Designing a minibinder against an Aha1-like domain

How can a small helical protein cover a surface that mixes greasy methionines and aromatic rings with exposed loop backbone and acidic side chains? That is the problem posed by this site on the Activator of Hsp90 ATPase homologue 1/2-like C-terminal domain-containing protein from the Terrabacteria group. All structures and binding effects here are a prediction model's presumably reasonable estimates, not measurements.

Target sequence: MTGFVATAETEIAASPERVWEVLTDPAQIRRFMFGAEVDTDWQPGSPIVWQGEYEGTRYEDKGTILAADPGKLLKLTHYSPLGGAPDLPENYHTLTYELTASEAGTHLSLSQDNNASPDEAEHARSMWTGHVDGIRAAAEGG

Starting minibinder: SLFIFMNAYIEAAGRLEATTERLERRLGRGEFNEESRQDAEKIAHYTKILAFLAKLIYKELNQ

Computed backbone of the complex, before any changes:
């Protein structure tokens, strides 16, 4: 964990296995990430790429899967070239999704490290709150 | 994808804020040196990035 950390959490009325299914399904990811296409095999050590497109130009973020423990833990790194910093290890974030069985179903926690300021961390938390709410809606509704 | 553009915007904005605060501290200490010049250059860089991303976000929202 480096820099300022942003954390978003929610309670989901679905099993950890269902939440994992939603979290790792490209069709579901397209919904809760507003059309982003994901390409990965979800295996530790493997790359992960998110792609978007605008007016024929592709924009992509990339990272590496660090841990993938179905129904429990997804940990990966993320780098966005559009953010303006060079492709160097110090400019990557680590994203950690933790799924814990709860009485109501699943407690989902998402943390992002390496935010450059408290303001970035708060804005990231706000964006990730919308993201985990999207995962919750997909897992609960269908 | 709006998600990719918004995430990049938040990153660039955070880097701009951090760099601006660092430059303010350097100037407050009277440091008018190469490191201060580099911070000013980074501020200009992230400002251009933010302007570009704002345009992409605006266009995406008006499709």
């Amino acid at each position: 964990m480096t820099g300022f950390v942003a954390t978003a959490e929610t309670e989901i009325a679905a099993s950890p296995e269902r939440v994992w299914e939603v979290l790792t399904d490209p069709a579901q990811i397209r919904r809760f990430m507003f059309g982003a296409e994901v390409d990965t095999d979800w295996q530790p050590g493997s790359p992960i790429v998110w792609q978007g497109e605008y007016e024929g130009t592709r924009y992509e973020d990339k990272g590496t899967i660090l841990a993938a423990d179905p129904g429990k833990l997804l940990k990966l790194t993320h780098y966005s070239p559009l953010g303006g910093a060079p492709d160097l290890p110090e400019n990557y974030h680590t994203l950690t999704y933790e799924l814990t069985a709860s009485e109501a179903g699943t407690h989902l926690s998402l943390s992002q490290d390496n935010n450059a300021s408290p303001d970035e961390a708060e804005h990231a938390r706000s964006m990730w709150t919308g993201h985990v709410d999207g995962i919750r809606a997909a897992a609960e509704g269908g | 994808s709006l998600f990719i553009f918004m995430n990049a915007y938040i990153e660039a904005a955070g880097r701009l804020e951090a760099t601006t605060e660092r430059l303010e501290r350097r100037l407050g200490r009277g440091e008018f040196n190469e490191e201060s010049r580099q911070d000013a250059e980074k501020i200009a860089h992230y400002t251009k990035i933010l302007a570009f991303l704002a345009k992409l976000i605006y266009k995406e929202l008006n499709q």

Each round mutates the current lead, initially this starting design, and is judged against it. Residues belong to the binder unless identified as the target's.

Q: In the first helix, Asn7 rests on target Met127, while Glu17 hydrogen-bonds to target Ser117 near the like-charged Asp119. What do Asn7→Gln and Glu17→Ala do?

A: The pair is predicted to be strongly deleterious, and the binder can no longer be placed reliably. Alanine cannot keep the Ser117 bond, which may matter, but either mutation could be responsible.

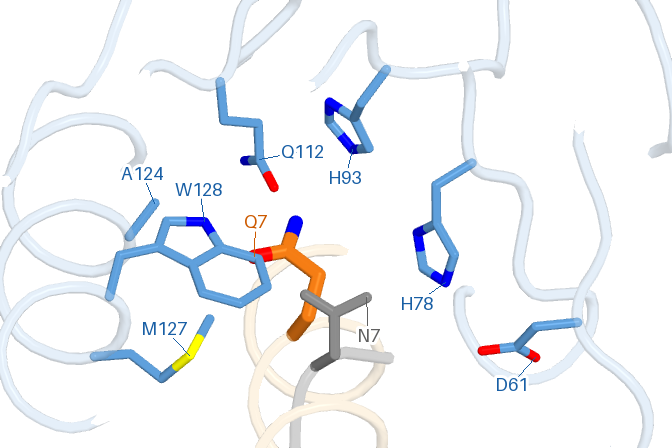
Asn7→Gln, with the old side chain in gray, the new one in orange and target residues, including His78, Met127 and Trp128, in blue. Only one of the repeated predictions is pictured each time, with dashes for its possible hydrogen bonds; a bond that most other predictions lack is treated as absent in the text.

Q: In the second helix, Tyr46 lies against target Gly84 and Lys59 against target Tyr54. How do Tyr46→Leu and Lys59→Arg fare?

A: The variant is inferior by the score. Both new side chains keep those partners, but Ser1 loses its hydrogen bonds to the backbone of target Met33 and Phe34. The cost may lie in that distant shift.

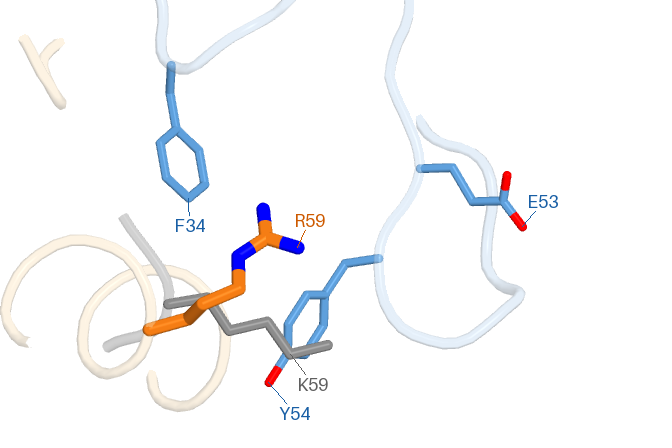
Lys59→Arg near target Phe34, Glu53 and Tyr54, with the old binder laid onto the new pose.

Q: Arg15 hydrogen-bonds to the backbone of target Gly83 and touches Ala85, while Ile49 sits on target Gly84. What follows from Arg15→Met and Ile49→Leu?

A: The combination is predicted to be deleterious and leaves the binding pose uncertain. Methionine cannot donate arginine's hydrogen bond, and leucine's different branching may fit this target loop less well.

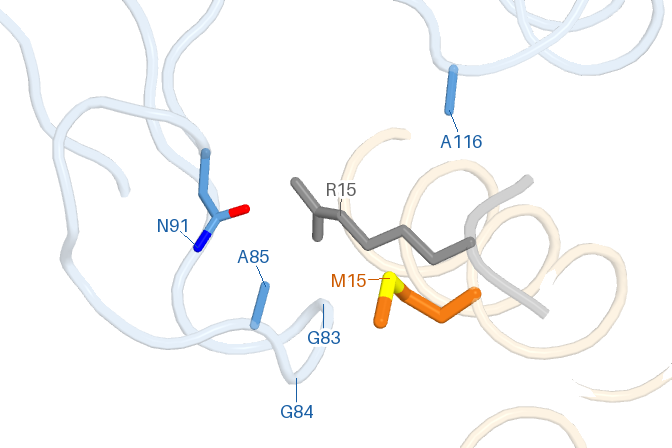
Arg15→Met beside target Gly83, Ala85 and Asn91.

Q: Met6 only grazes target Met127. What if Met6→Gln accompanies Arg15→Ser, at the arginine bonded to target Gly83?

A: The result is far inferior by the score, with no dependable pose. Serine is probably too short to reach the loop, though the added polarity at position 6 may also contribute.

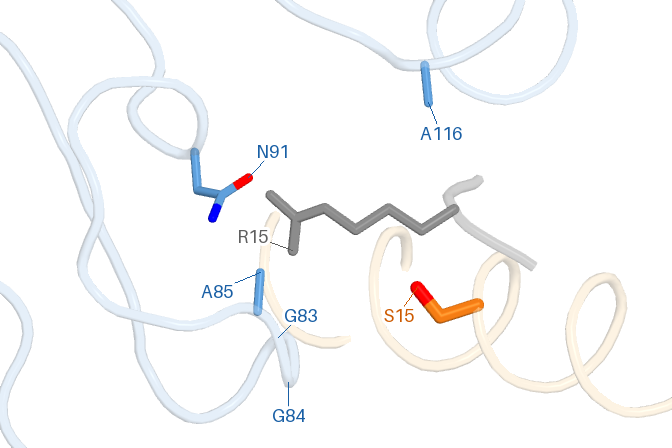
Arg15→Ser beside target Gly83, Ala85 and Asn91.

Q: Ile4 contacts target Gln51 and Asp61, Glu17 bonds to target Ser117, and Leu53 meets target Leu82. What is the effect of Ile4→Val, Glu17→Gln and Leu53→Ile?

A: Together they are predicted to be deleterious. Val4 moves to target Tyr59, Gln17 bonds to target Asp119 instead of Ser117, and Ile53 stays on Leu82. Phe3 also loses target Phe34 and Met127, so altered packing may outweigh the relief of charge repulsion.

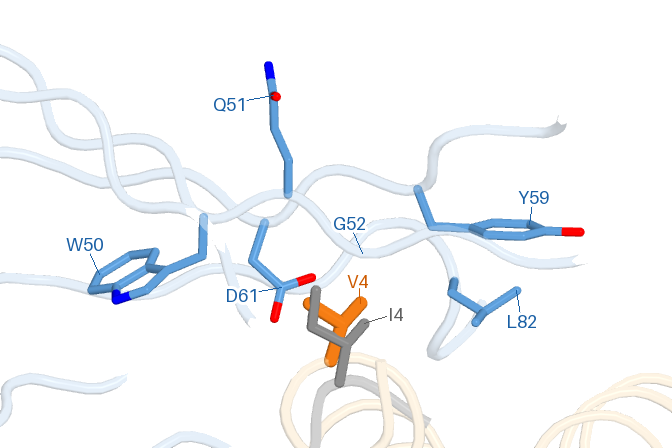
Ile4→Val near target Gln51, Tyr59 and Asp61.

Q: Glu11 hydrogen-bonds to target His93, and Ile49 covers target Gly84. How does the binder respond to Glu11→Thr and Ile49→Thr?

A: The pair is predicted to be about neutral, and the current lead stays. Thr11 keeps the His93 bond, and Thr49 settles on target Gly83. Smaller side chains can apparently do both jobs.

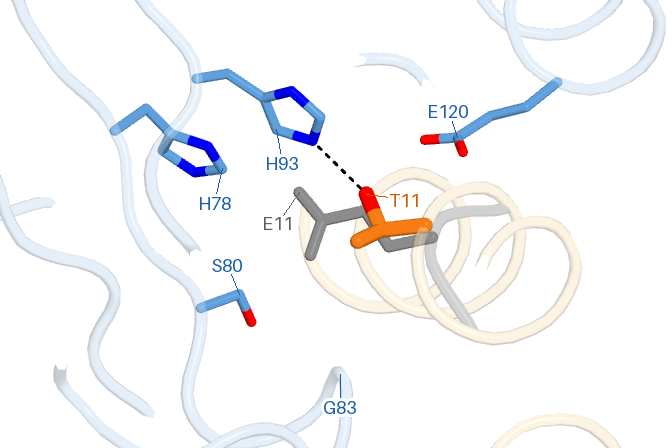
Glu11→Thr near target His78, His93 and Glu120.

Q: Ala13 has no lasting target contact, whereas Ile49 touches target Gly84. What comes of Ala13→Ser with Ile49→Val?

A: This design is superior by the score and becomes the current lead. Ser13 makes no stable contact either, and Val49 remains on Gly84. A compact branched side chain may suit the glycine loop, but these contacts do not explain the gain.

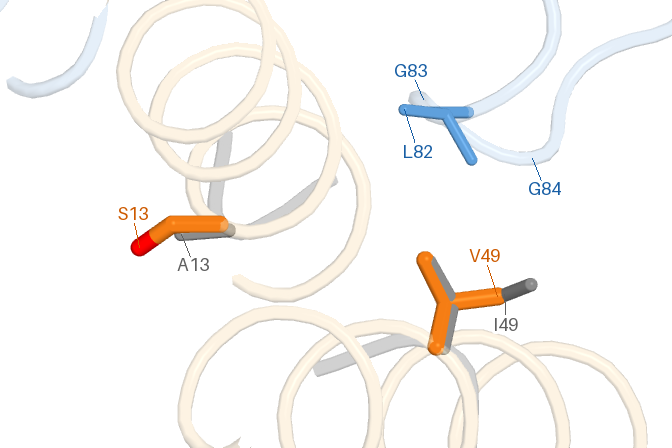
Ile49→Val and Ala13→Ser, with target Leu82, Gly83 and Gly84.

Q: Glu11 bonds to target His93, and Leu53 leans on target Leu82. What happens with Glu11→Arg and Leu53→Asp?

A: The mutations are jointly predicted to be deleterious. Arg11 gains a salt bridge to target Glu120 and a bond to the backbone of target Asn114, but Phe3 loses target Met33 and Trp128. Asp53 also presses a charge against Leu82, a plausible penalty.

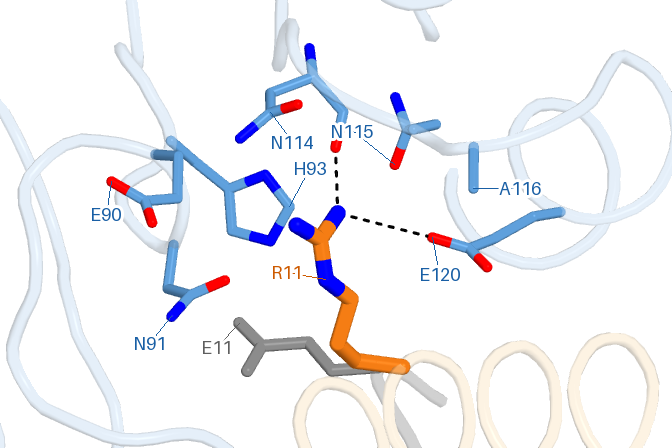
Glu11→Arg among target His93, Asn114 and Glu120.

Q: Phe5 nestles among target Tyr54, Tyr59 and Leu82, and Lys59 also touches Tyr54. How do Phe5→Tyr and Lys59→Arg compare with the current lead?

A: They are inferior by the score. Arg59 adds a hydrogen bond to Tyr54 and a salt bridge to target Glu55, while Tyr5 loses Tyr54. The extra hydroxyl may sit poorly in this cluster, although arginine also featured in an earlier setback.

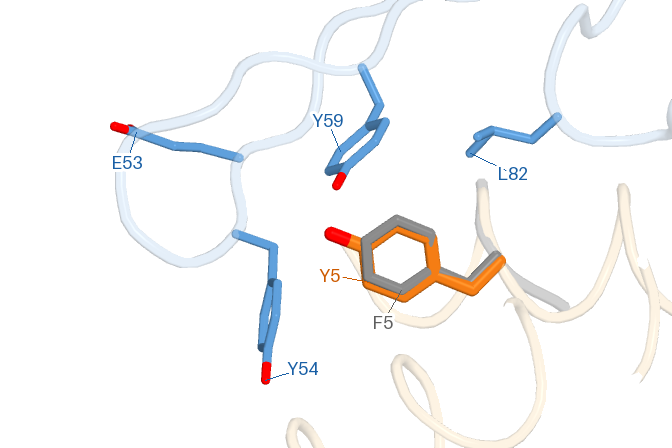
Phe5→Tyr beside target Tyr54, Tyr59 and Leu82.

Q: Ile4 lies on target Gln51, and Glu17 bonds to target Ser117 beside Asp119. What do Ile4→Ser and Glu17→Ser bring?

A: The predicted effect is deleterious. Ser4 shifts to target Tyr59, and Ser17 makes no persistent contact. Shortening both side chains probably sacrifices useful packing and the Ser117 bond.

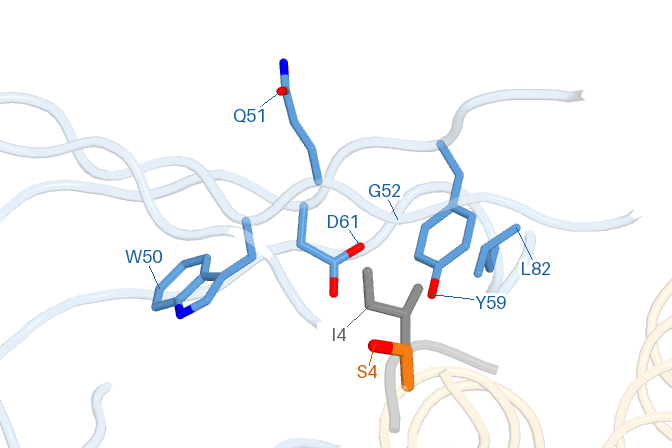
Ile4→Ser near target Gln51, Tyr59 and Asp61.

Q: Asn7 touches target Met127, and Glu17 sits by target Ser117 and Asp119. What is the outcome of Asn7→Asp with Glu17→Arg?

A: It is predicted to be strongly deleterious, and no reliable pose emerges. Arginine might seem a natural partner for Asp119, but every variant replacing Glu17 has fallen behind. Burying aspartate near Met127 could also be costly.

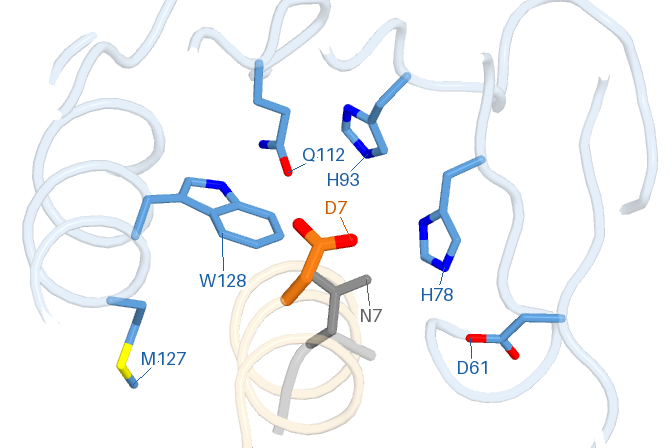
Asn7→Asp near target Asp61, Met127 and Trp128.

Q: Phe3 contacts target Met33, Phe34, Met127 and Trp128, while Ala18 just brushes target Ala116. How do Phe3→Leu and Ala18→Val perform?

A: The pair is predicted to be beneficial and is carried forward. Leu3 keeps those partners and adds target His131, Val18 rests against Ala116, and Ser1 gains a backbone-to-backbone bond with Phe34. Better nonpolar fit at either end of the helix may be the reason.

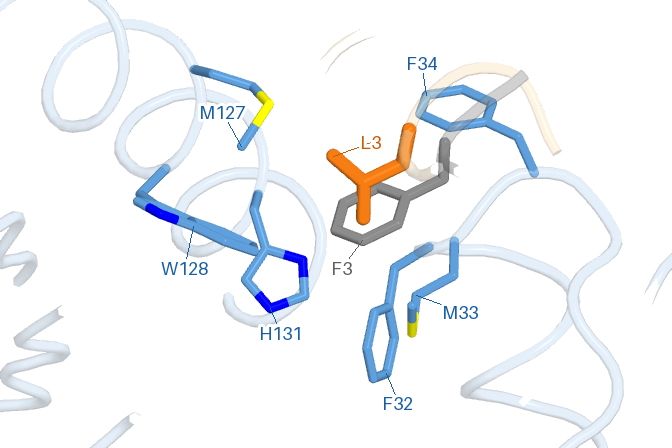
Phe3→Leu among target Met33, Phe34, Met127, Trp128 and His131.

Q: Val18 touches target Ala116, Val49 now touches target Gly83, and Ala40 has no regular partner on the target. What about Val18→Ser, Ala40→Met and Val49→Leu?

A: This variant is far inferior by the score, and its placement is uncertain. Serine gives up nonpolar surface, and leucine at 49 again coincides with a lost pose, though neither is tested alone.

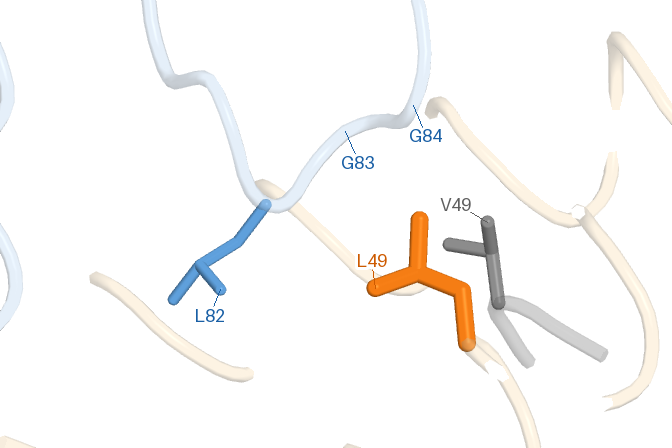
Val49→Leu beside target Leu82, Gly83 and Gly84.

Q: Asn7 meets target Met127, Glu11 bonds to target His93, and Glu60 skims target Phe34. Where do Asn7→Met, Glu11→Asp and Glu60→Ala lead?

A: They give a design that is superior by the score and takes over as the current lead. Met7 reaches target Met33, His78, Met127 and Trp128, and Asp11 keeps the His93 bond despite nearby target Glu120. Ala60 fits against Phe34 and target Tyr54, bonding to the latter through its backbone. Fuller hydrophobic burial is a likely reason, but the credit cannot be divided.

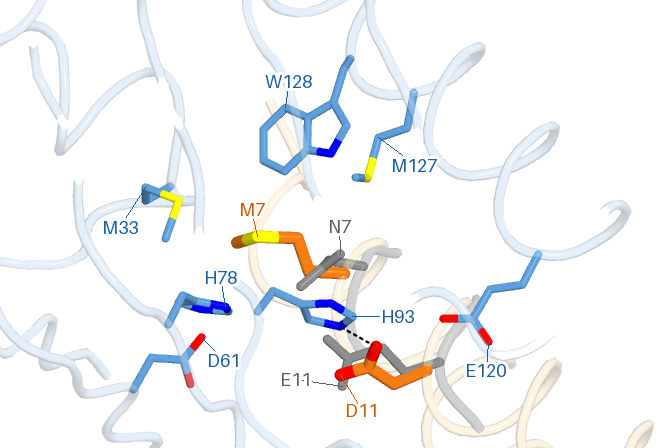
Asn7→Met and Glu11→Asp, with target Met33, His78, His93, Met127 and Trp128.

Q: Leu3 and Met7 share target Met33, Met127 and Trp128, among other partners. What results from Leu3→Thr and Met7→Val?

A: The pair is predicted to be deleterious. Thr3 bonds to the backbone of target Phe32 but loses target His131, Val7 loses Met33, and neither reaches Met127. The shorter side chains seem to underfill this patch.

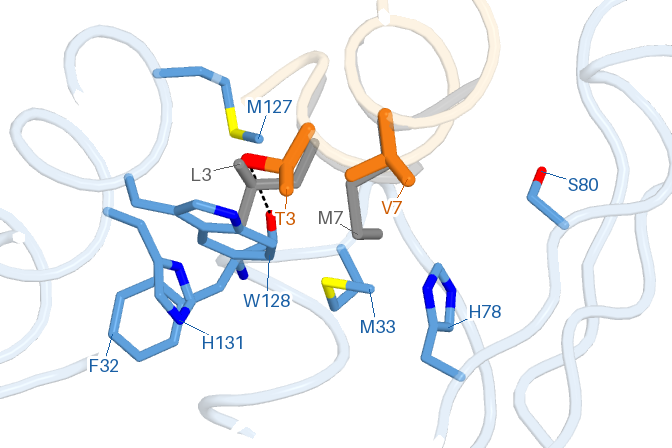
Leu3→Thr and Met7→Val, with target Phe32, Met33, Met127 and Trp128.

Q: Leu2 touches target Phe34, Phe5 sits among target Phe34, Tyr54, Tyr59 and Leu82, and Ala12 faces target Gly83. How do Leu2→Phe, Phe5→Tyr and Ala12→Arg turn out?

A: They are far inferior by the score, with no trustworthy pose. Each adds bulk at an existing contact, so crowding is plausible, especially where arginine replaces alanine against the loop.

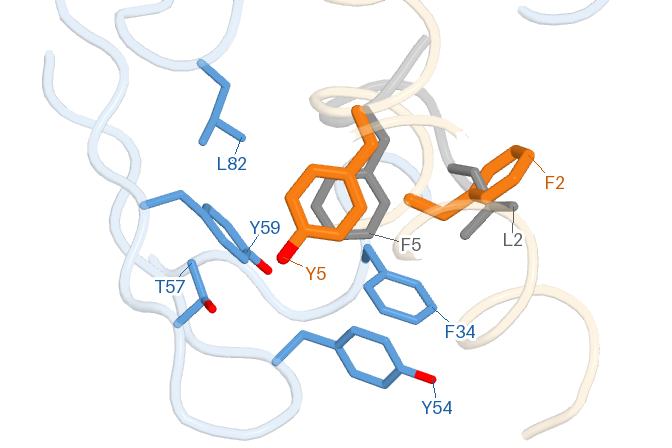
Phe5→Tyr and Leu2→Phe near target Phe34, Tyr54 and Tyr59, with the variant laid onto the earlier design's pose.

Q: Ser1 hydrogen-bonds to the backbone of target Arg31, Phe32 and Phe34. Ile10 contacts target Glu120, His123 and Met127, and Lys59 lies on target Tyr54 and pairs with Glu55. What do Ser1→Thr, Ile10→Ala and Lys59→Met do?

A: The set is predicted to be strongly deleterious. Thr1 touches Phe34 without the hydrogen bonds, Ala10 scarcely reaches Glu120 and Met127, and Met59 touches Glu55 without a salt bridge. These losses probably add up.

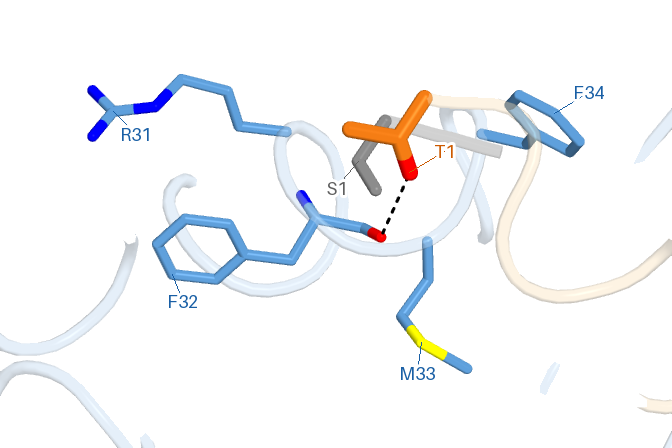
Ser1→Thr beside target Arg31, Phe32, Met33 and Phe34.

The best design overall carries Phe3→Leu, Asn7→Met, Glu11→Asp, Ala13→Ser, Ala18→Val, Ile49→Val and Glu60→Ala. It is far superior to the start by the score, and its interface is predicted with confidence.

Final sequence: SLLIFMMAYIDASGRLEVTTERLERRLGRGEFNEESRQDAEKIAHYTKVLAFLAKLIYKALNQ

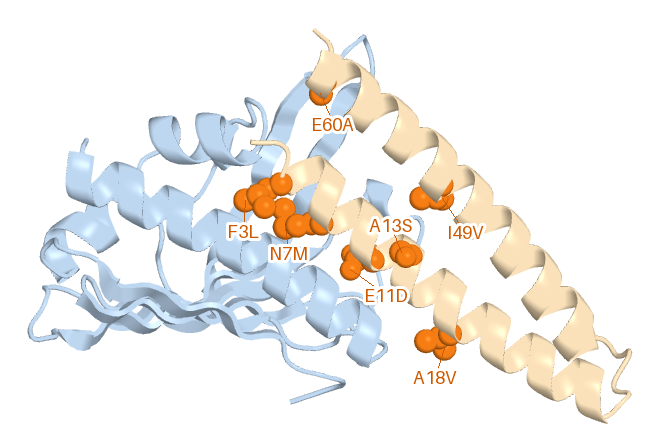
The whole final complex, with the target in pale blue, the binder in pale orange and side chains that differ from the start as orange spheres.

What does this target want from a binder? Because mutations always came in groups, each preference is an inference. The predictions favor a nonpolar face on the first helix, with Leu3, Met7 and Ile10 covering the patch around target Met33, Met127 and Trp128. Ile4 lies alongside, Phe5 meets target Phe34, Tyr54, Tyr59 and Leu82, and Val18 covers target Ala116. On the second helix they favor Leu53 against target Leu82, compact Val49 at the glycine loop and small Ala60 by target Phe34 and Tyr54.

Around this core, the predictions favor polar anchors: Ser1 on the target backbone, a hydrogen-bonding side chain such as Asp11 at target His93, Arg15 reaching target Gly83 or Asn91, Glu17 at target Ser117 and Lys59 at target Glu55. They argue against shortening positions 3, 4, 7 and 10 relative to the final design, placing charge at 7 or 53, adding bulk at 5 or 12, using leucine at 49, or replacing Arg15 or Glu17.